The target is a DUF4174 domain-containing protein from Nonlabens, possibly a single domain of it: MTSSQTIEKHRWENRILLVISEENNSNEEYSNQLQVINDSLEGYTERKLIVYTVLPNKYRLLGITTNQEANWIKNSKLYSTYNENKKPFKVVLIGLDGGVKEERNAAISSEELFAIIDGMPMRRSELNRK

The starting design is a 79-residue minibinder: MTIEERKKEALEMVKNDKDNSYLYDDVKKDLDKYVKEYLKLKSEKERFKLFEKTRDEIEKKYPGPEKYAYIYAGIFVDD

Predicted complex (target, then binder):
Amino acid sequence: MTSSQTIEKHRWENRILLVISEENNSNEEYSNQLQVINDSLEGYTERKLIVYTVLPNKYRLLGITTNQEANWIKNSKLYSTYNENKKPFKVVLIGLDGGVKEERNAAISSEELFAIIDGMPMRRSELNRK
Amino acid sequence: MTIEERKKEALEMVKNDKDNSYLYDDVKKDLDKYVKEYLKLKSEKERFKLFEKTRDEIEKKYPGPEKYAYIYAGIFVDD
């Protein structure tokens, strides 16, 4: 499956957080991001937010966000597409429409991430319905 | 992307859906109508109301998972 097919299959089903790191990275940002995600799983589920971990030559759907058993998939295109400048760490938020909505080179807190998503039209309308 | 391009993508998703491709002509008729309404609107506030109206009508009219309301109404918003 190509990198565009990986993202495309989630269009209008999930928002995606790409957690991108250099290979075998013990980077503090990477560890912090994984801990933040683990501490906020209910909020991720509520917002239809899934996570891919992305290394230069492989990526994986993070199983704790989807209840799916996750295996590494050999692929270099996802990394090269979303981390062209080869930053040691990057997070990318992809919206329901498949477009990039946020990008940064440091871990993002759940508070800030959820505030971004809660301002999006689909999410705003869901919250207003309640 | 333009609203016409977004409409085209949404219809392609319906066409390629094994369970719901039979709805293509009905969905196209609805989206053509809603795009005409969209092109008359100038503000984000009006566009957001059109999105909500469209989603609610799609949810009532068509069977299927929630994503179809998102696919059809989502052409009007950036999420």

The site on the target includes a helical stretch from Pro121 to Arg129, a strand bearing Lys101, and loops bearing Arg11, Trp12, Glu13, Lys48, Leu96 and Asp97. The binder meets it with its first, third and fourth helices and its tail. All structures and changes in binding here come from computation, not experiment.

What happens if we change binder phenylalanine 51 to tryptophan and valine 77 to aspartate? Both rest on target Pro121, and Phe51 also touches Met122 and Ser125. Computed binding goes down sharply, and no reliable complex emerges. Extra bulk, or a charge against nonpolar proline, could be responsible.

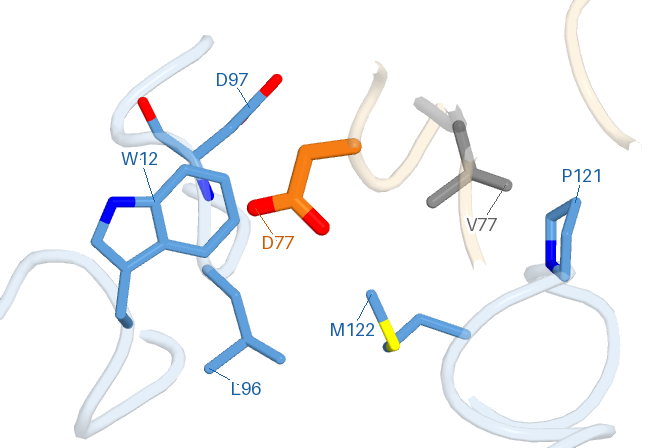
Valine 77 to aspartate near target Pro121 and Met122, with the old side chain gray, the new one orange and target residues blue. Only one of the repeated predictions is pictured each time, with dashes for its possible hydrogen bonds; a bond that most other predictions lack is treated as absent in the text.

What about tyrosine 34 to phenylalanine with aspartate 78 to asparagine? Tyr34 has no stable target contact, while Asp78 pairs with target Lys101 but lies near the like-charged Asp97. Predicted affinity is lower. Asn78 hydrogen-bonds to Lys101, and binder Glu44 gains a salt bridge to target Arg124, so the contacts offer no clear explanation.

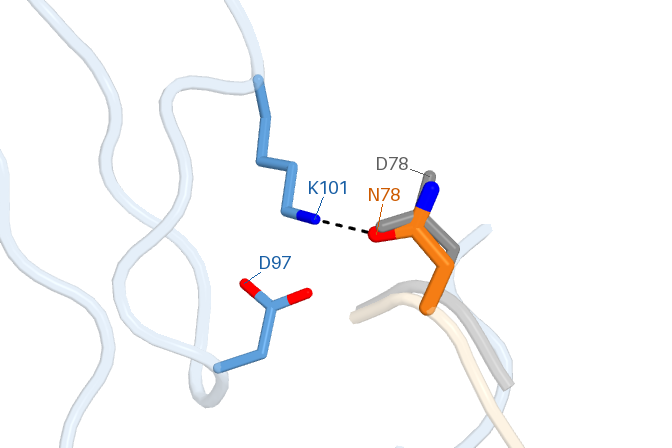
Aspartate 78 to asparagine, with target Asp97 and Lys101.

Suppose we change glutamate 66 to tyrosine, aspartate 78 to tyrosine and aspartate 79 to asparagine? These acids pair with target Lys48, Lys101 and Arg15, respectively, and Asp79 also hydrogen-bonds to the backbone of Leu96, Asp97 and Met122. The set is predicted to be strongly deleterious, leaving the pose uncertain. Removing three salt bridges together may cost too much.

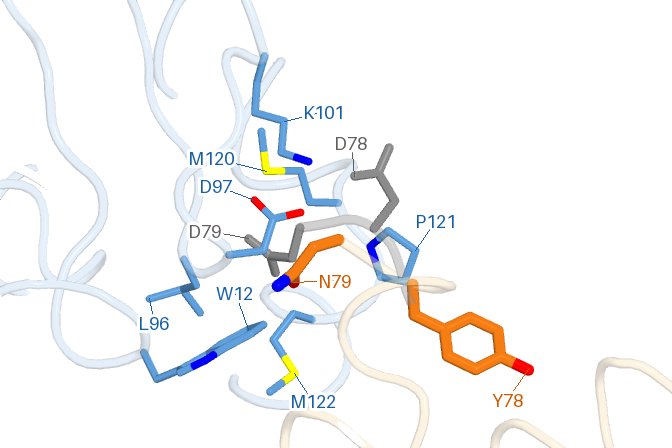
Aspartate 79 to asparagine and aspartate 78 to tyrosine, near target Leu96, Asp97 and Lys101.

How do glutamate 59 to aspartate and tyrosine 70 to glutamate fare? Glu59 pairs with target Arg129, while Tyr70 lies against Trp12, Lys48, Leu96 and Met122 and hydrogen-bonds to Glu126. Computed binding goes down, with no dependable pose. The shorter acid may not reach Arg129, and Glu70 could repel Glu126.

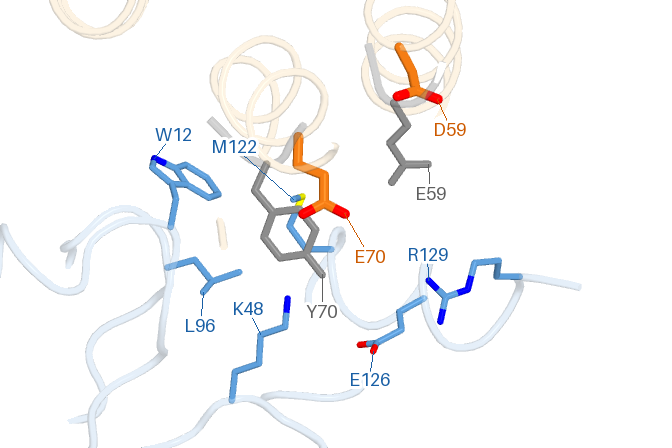
Tyrosine 70 to glutamate and glutamate 59 to aspartate, with target Trp12, Glu126 and Arg129.

What follows from isoleucine 71 to leucine and aspartate 79 to serine? Ile71 sits on target Trp12, and Asp79 ties the tail to Arg15, Leu96, Asp97 and Met122. Predicted affinity is much lower, and the binder cannot be placed reliably. Serine gives up charge and reach, though leucine's different branching may also matter.

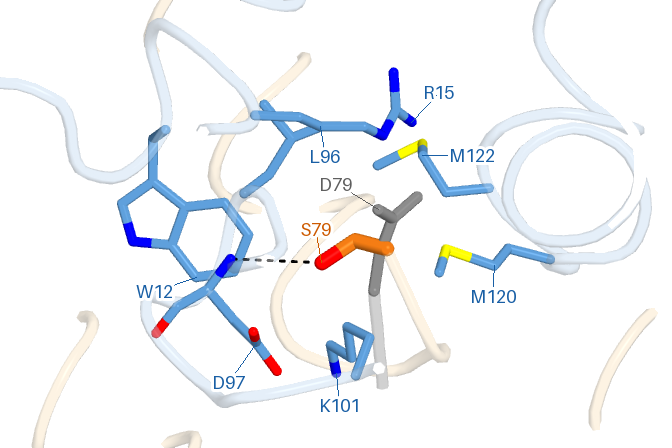
Aspartate 79 to serine, with target Arg15, Leu96, Asp97 and Met122.

And arginine 6 to phenylalanine, arginine 55 to valine and tyrosine 70 to tryptophan? Arg6 makes no lasting contact, Arg55 hydrogen-bonds to target Ser125 beside Arg129, and Tyr70 lies between Trp12 and Met122. Computed binding goes down steeply, without a trustworthy complex. Valine may cover too little of the target helix, or tryptophan may crowd its neighbors.

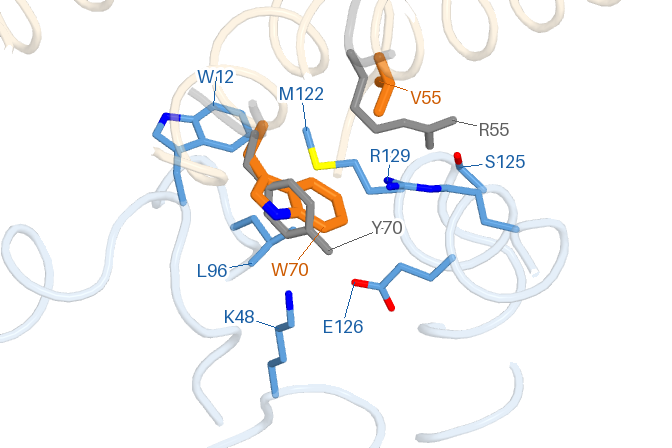
Tyrosine 70 to tryptophan and arginine 55 to valine, near target Trp12, Met122, Ser125 and Arg129.

What of arginine 6 to glutamine with phenylalanine 48 to leucine? Only Phe48 holds steady contacts, with target Pro121 and Arg124. The pair is predicted to be highly deleterious, and the pose is unresolved. Leucine lacks the flat face that suits proline and arginine, although Arg6 might matter indirectly.

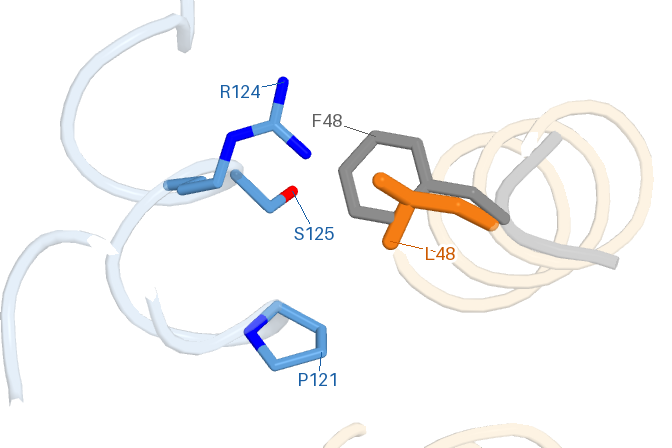
Phenylalanine 48 to leucine, with target Pro121, Arg124 and Ser125.

Where do phenylalanine 51 to threonine, isoleucine 71 to phenylalanine and alanine 73 to aspartate lead? Phe51 covers target Pro121 and Met122, Ile71 meets Trp12, and Ala73 grazes Met122. Predicted affinity is far lower, with no credible pose. Two polar groups arriving near a greasy methionine are a plausible cause.

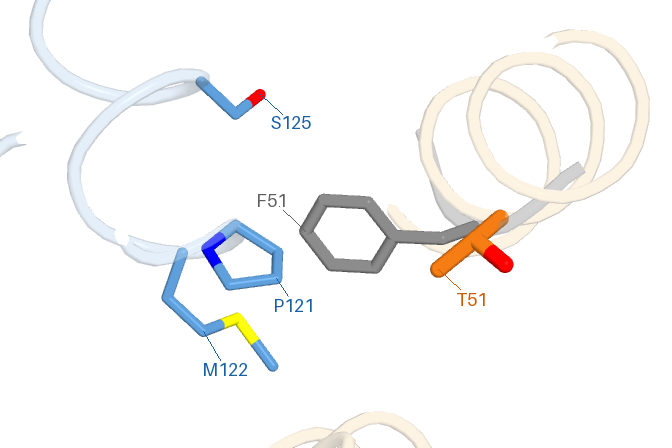
Phenylalanine 51 to threonine, laid onto the earlier design's pose, with target Pro121, Met122 and Ser125.

What if we make tyrosine 70 to isoleucine and aspartate 79 to tyrosine? Both original residues touch target Leu96 and Met122 and form polar bonds nearby. Computed binding goes down a long way, and no convincing complex forms. A large neutral ring may fit poorly where the tail's acid meets target Arg15.

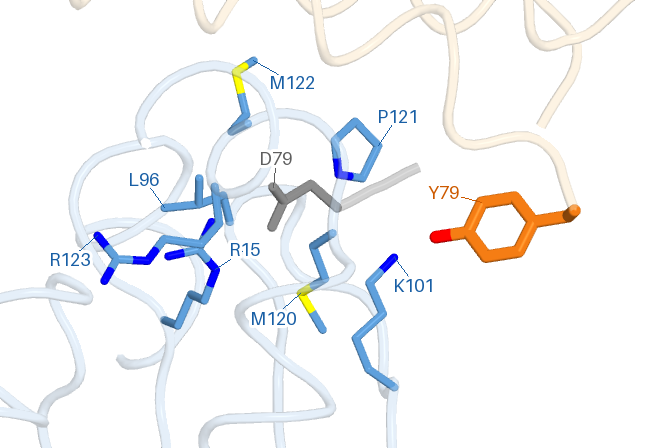
Aspartate 79 to tyrosine, laid onto the earlier design's pose, near target Arg15, Leu96 and Met122.

How about phenylalanine 48 to tyrosine, tyrosine 70 to tryptophan and aspartate 79 to glutamine? These positions meet target Pro121, Trp12 and Arg15, respectively, among others. Predicted affinity is lower. Tyr48 keeps the ring's contacts, but Trp70 leaves target Trp12 for Ser125 and Arg129. Gln79 has no salt bridge, and binder Glu66 loses its own with target Lys48, so the lost charge pairs may contribute.

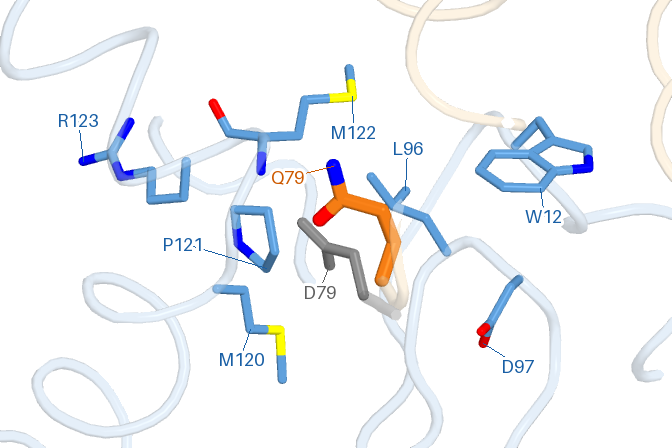
Aspartate 79 to glutamine, with target Trp12, Leu96, Asp97 and Met122.

What do phenylalanine 48 to tryptophan and phenylalanine 51 to tryptophan do together? The two rings share target Pro121. The combination is predicted to be severely deleterious, giving no reliable pose. Two larger rings a helical turn apart probably overfill the space.

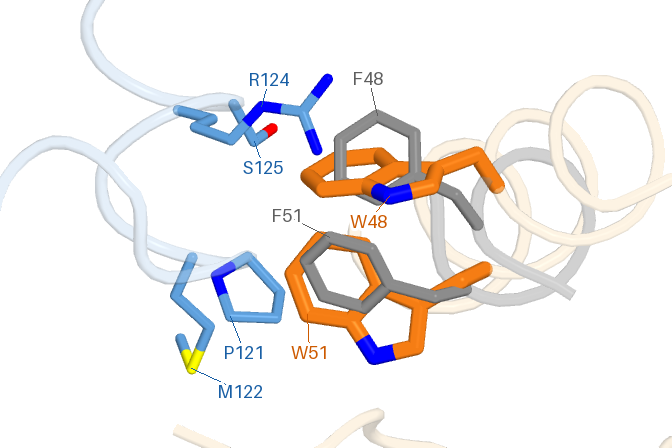
Phenylalanine 48 to tryptophan and phenylalanine 51 to tryptophan, with target Pro121, Met122 and Arg124.

And phenylalanine 51 to methionine with tyrosine 72 to isoleucine? Phe51 touches target Pro121, Met122 and Ser125, whereas Tyr72 has no regular contact. Computed binding goes up, and this replaces the start as the best design so far. Met51 keeps Pro121 and Met122. Binder Asp79 gains contact with target Trp12, while Asp78 loses Lys101. Flexible, nonpolar methionine may settle better than a ring, though Ile72 could help through the fold.

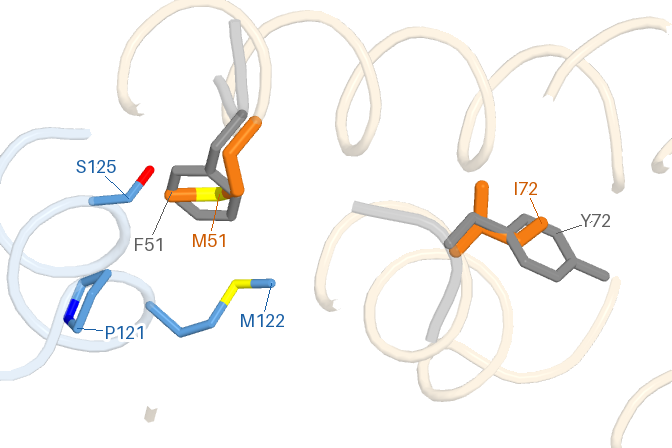
Phenylalanine 51 to methionine and tyrosine 72 to isoleucine, with target Pro121, Met122 and Ser125.

What comes of adding arginine 55 to tyrosine, isoleucine 58 to alanine and tyrosine 70 to asparagine? Arg55 touches target Ser125 and Arg129, Ile58 has no stable contact, and Tyr70 spans Trp12, Lys48, Leu96, Met122 and Glu126. Predicted affinity is higher, and all three are carried forward. Tyr55 lies against target Met122 and Arg129, and Asn70 hydrogen-bonds to the Trp12 backbone. That bond and relief from like-charge repulsion may outweigh binder Glu59's lost salt bridge to Arg129.

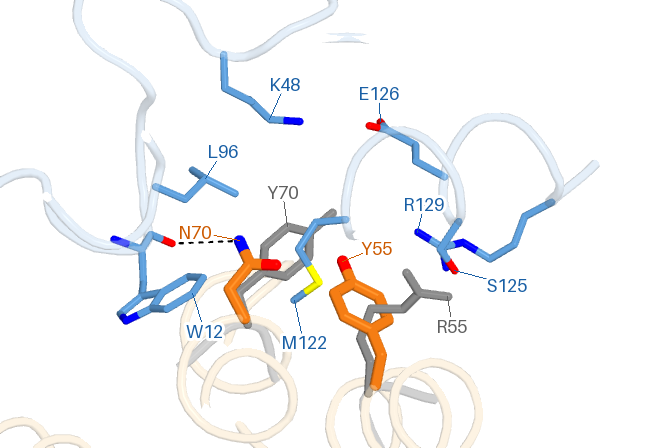
Tyrosine 70 to asparagine and arginine 55 to tyrosine, with target Trp12, Met122 and Arg129.

What happens with asparagine 70 to tyrosine and valine 77 to isoleucine? Asn70 bonds to the target's Trp12 backbone, and Val77 rests on Pro121 and Met122. Computed binding goes down markedly. Tyr70 recovers its broad contacts and Ile77 keeps valine's, but binder Asp79 loosens from target Leu96 and Asp97. The added bulk may displace the tail, and more contacts need not mean a better fit.

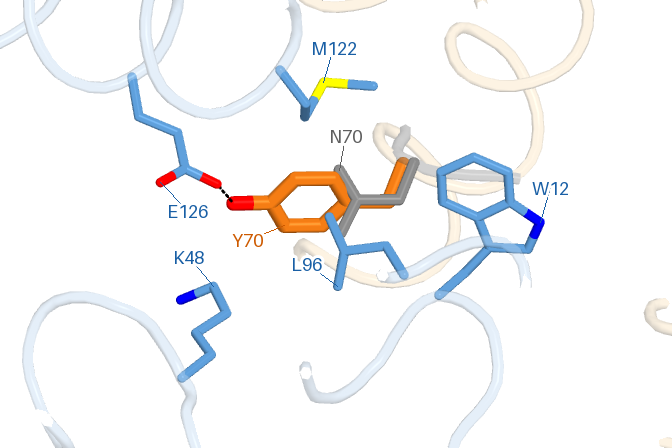
Asparagine 70 to tyrosine, with target Trp12, Lys48, Leu96, Met122 and Glu126.

What about alanine 73 to proline and valine 77 to leucine? Ala73 brushes target Met122, and Val77 touches both it and Pro121. Predicted affinity is much lower, and the pose is uncertain. Proline probably disrupts the fourth helix, and leucine may be too large.

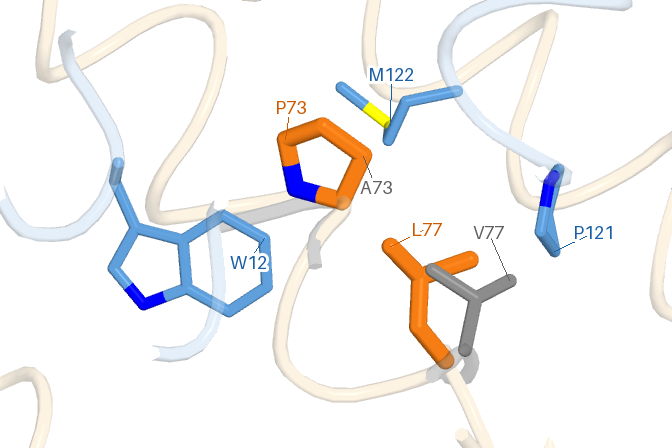
Valine 77 to leucine and alanine 73 to proline, near target Pro121 and Met122.

Suppose we change aspartate 26 to serine and aspartate 78 to glutamine? Asp26 has no steady contact, and Asp78, now without its salt bridge, lies near target Asp97. The pair is predicted to be beneficial and gives the best design so far. Gln78 only skims target Pro121. Binder Met51 gains target Ser125 and Glu52 bonds to Asn128, while Asp79 loses Arg15 and Leu96. Removing repulsion may help, but asparagine here accompanied a loss, so charge alone is an incomplete explanation.

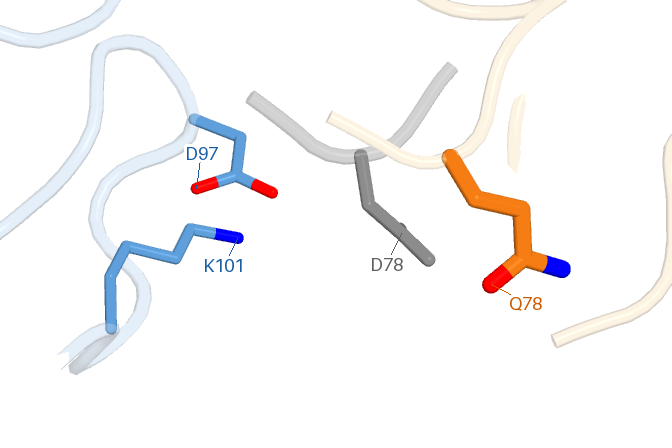
Aspartate 78 to glutamine, with target Asp97 and Lys101.

How do aspartate 56 to glutamine and alanine 73 to arginine fare? Asp56 no longer holds a steady contact, and Ala73 just reaches target Met122. Computed binding goes down substantially. Gln56 finds no partner, and Arg73 presses on Met122. Although binder Asp79 regains target Arg15, Met51 loses Met122 and Ser125, and Glu52 loses Asn128, suggesting that arginine pushes the third helix away.

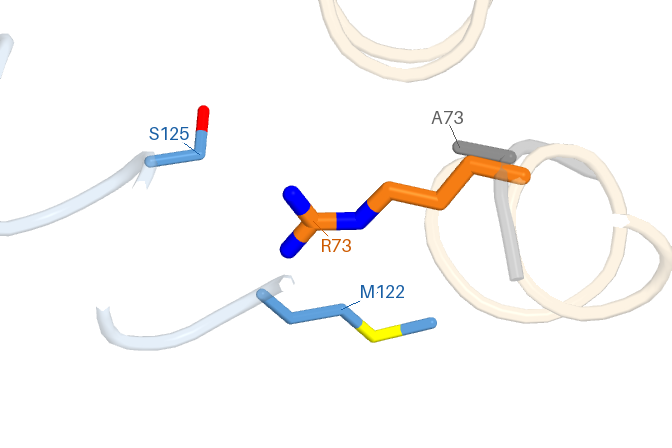
Alanine 73 to arginine, with target Met122 and Ser125.

And phenylalanine 48 to histidine, glutamate 52 to phenylalanine and isoleucine 71 to glutamate? Phe48 covers target Pro121, Arg124 and Ser125, Glu52 hydrogen-bonds to Ser125 and Asn128, and Ile71 meets Trp12. The set is predicted to be very deleterious, with no dependable complex. Each substitution plausibly mismatches its partner, making a nonpolar contact polar or removing hydrogen bonds.

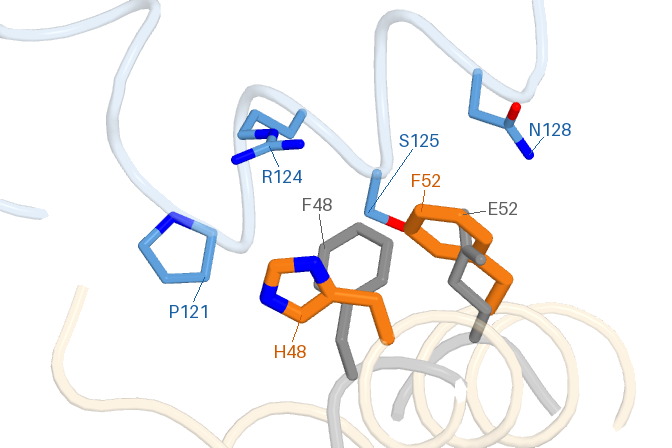
Glutamate 52 to phenylalanine and phenylalanine 48 to histidine, with target Pro121, Arg124, Ser125 and Asn128.

The best design overall carries Ser26, Met51, Tyr55, Ala58, Asn70, Ile72 and Gln78, with a confidently modelled interface and much higher predicted affinity than the start: MTIEERKKEALEMVKNDKDNSYLYDSVKKDLDKYVKEYLKLKSEKERFKLMEKTYDEAEKKYPGPEKYANIIAGIFVQD

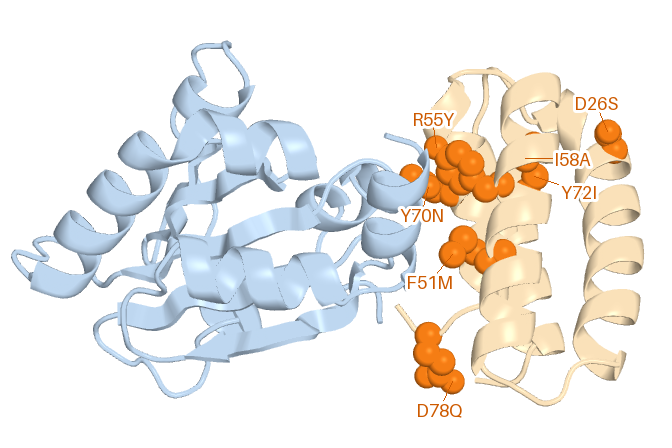
The final complex, with the target pale blue, the binder pale orange and side chains that differ from the start as orange spheres.

What does this target want from a binder? Since the substitutions come in groups, each preference is an inference. The predictions favor nonpolar cover for target Pro121 and Met122, from phenylalanine at binder position 48, methionine at 51 and valine at 77, with a small alanine at 73. Along the target helix they favor Glu52 bonding to Ser125 and Asn128, and neutral Tyr55 against Arg129. Target Trp12 is served by binder Met13, Ile71 and a compact Asn70 that bonds to its backbone. Binder Glu9, Glu66 and Lys67 supply opposite charges for target Arg11, Lys48 and Glu13, and the tail does best with Gln78 and Asp79.

The predictions disfavor tryptophan at 51 or 70, larger or charged residues at 73 and 77, and proline in the fourth helix. They also argue against replacing Phe48, Ile71 or Asp79, since every design that does so has lower predicted affinity.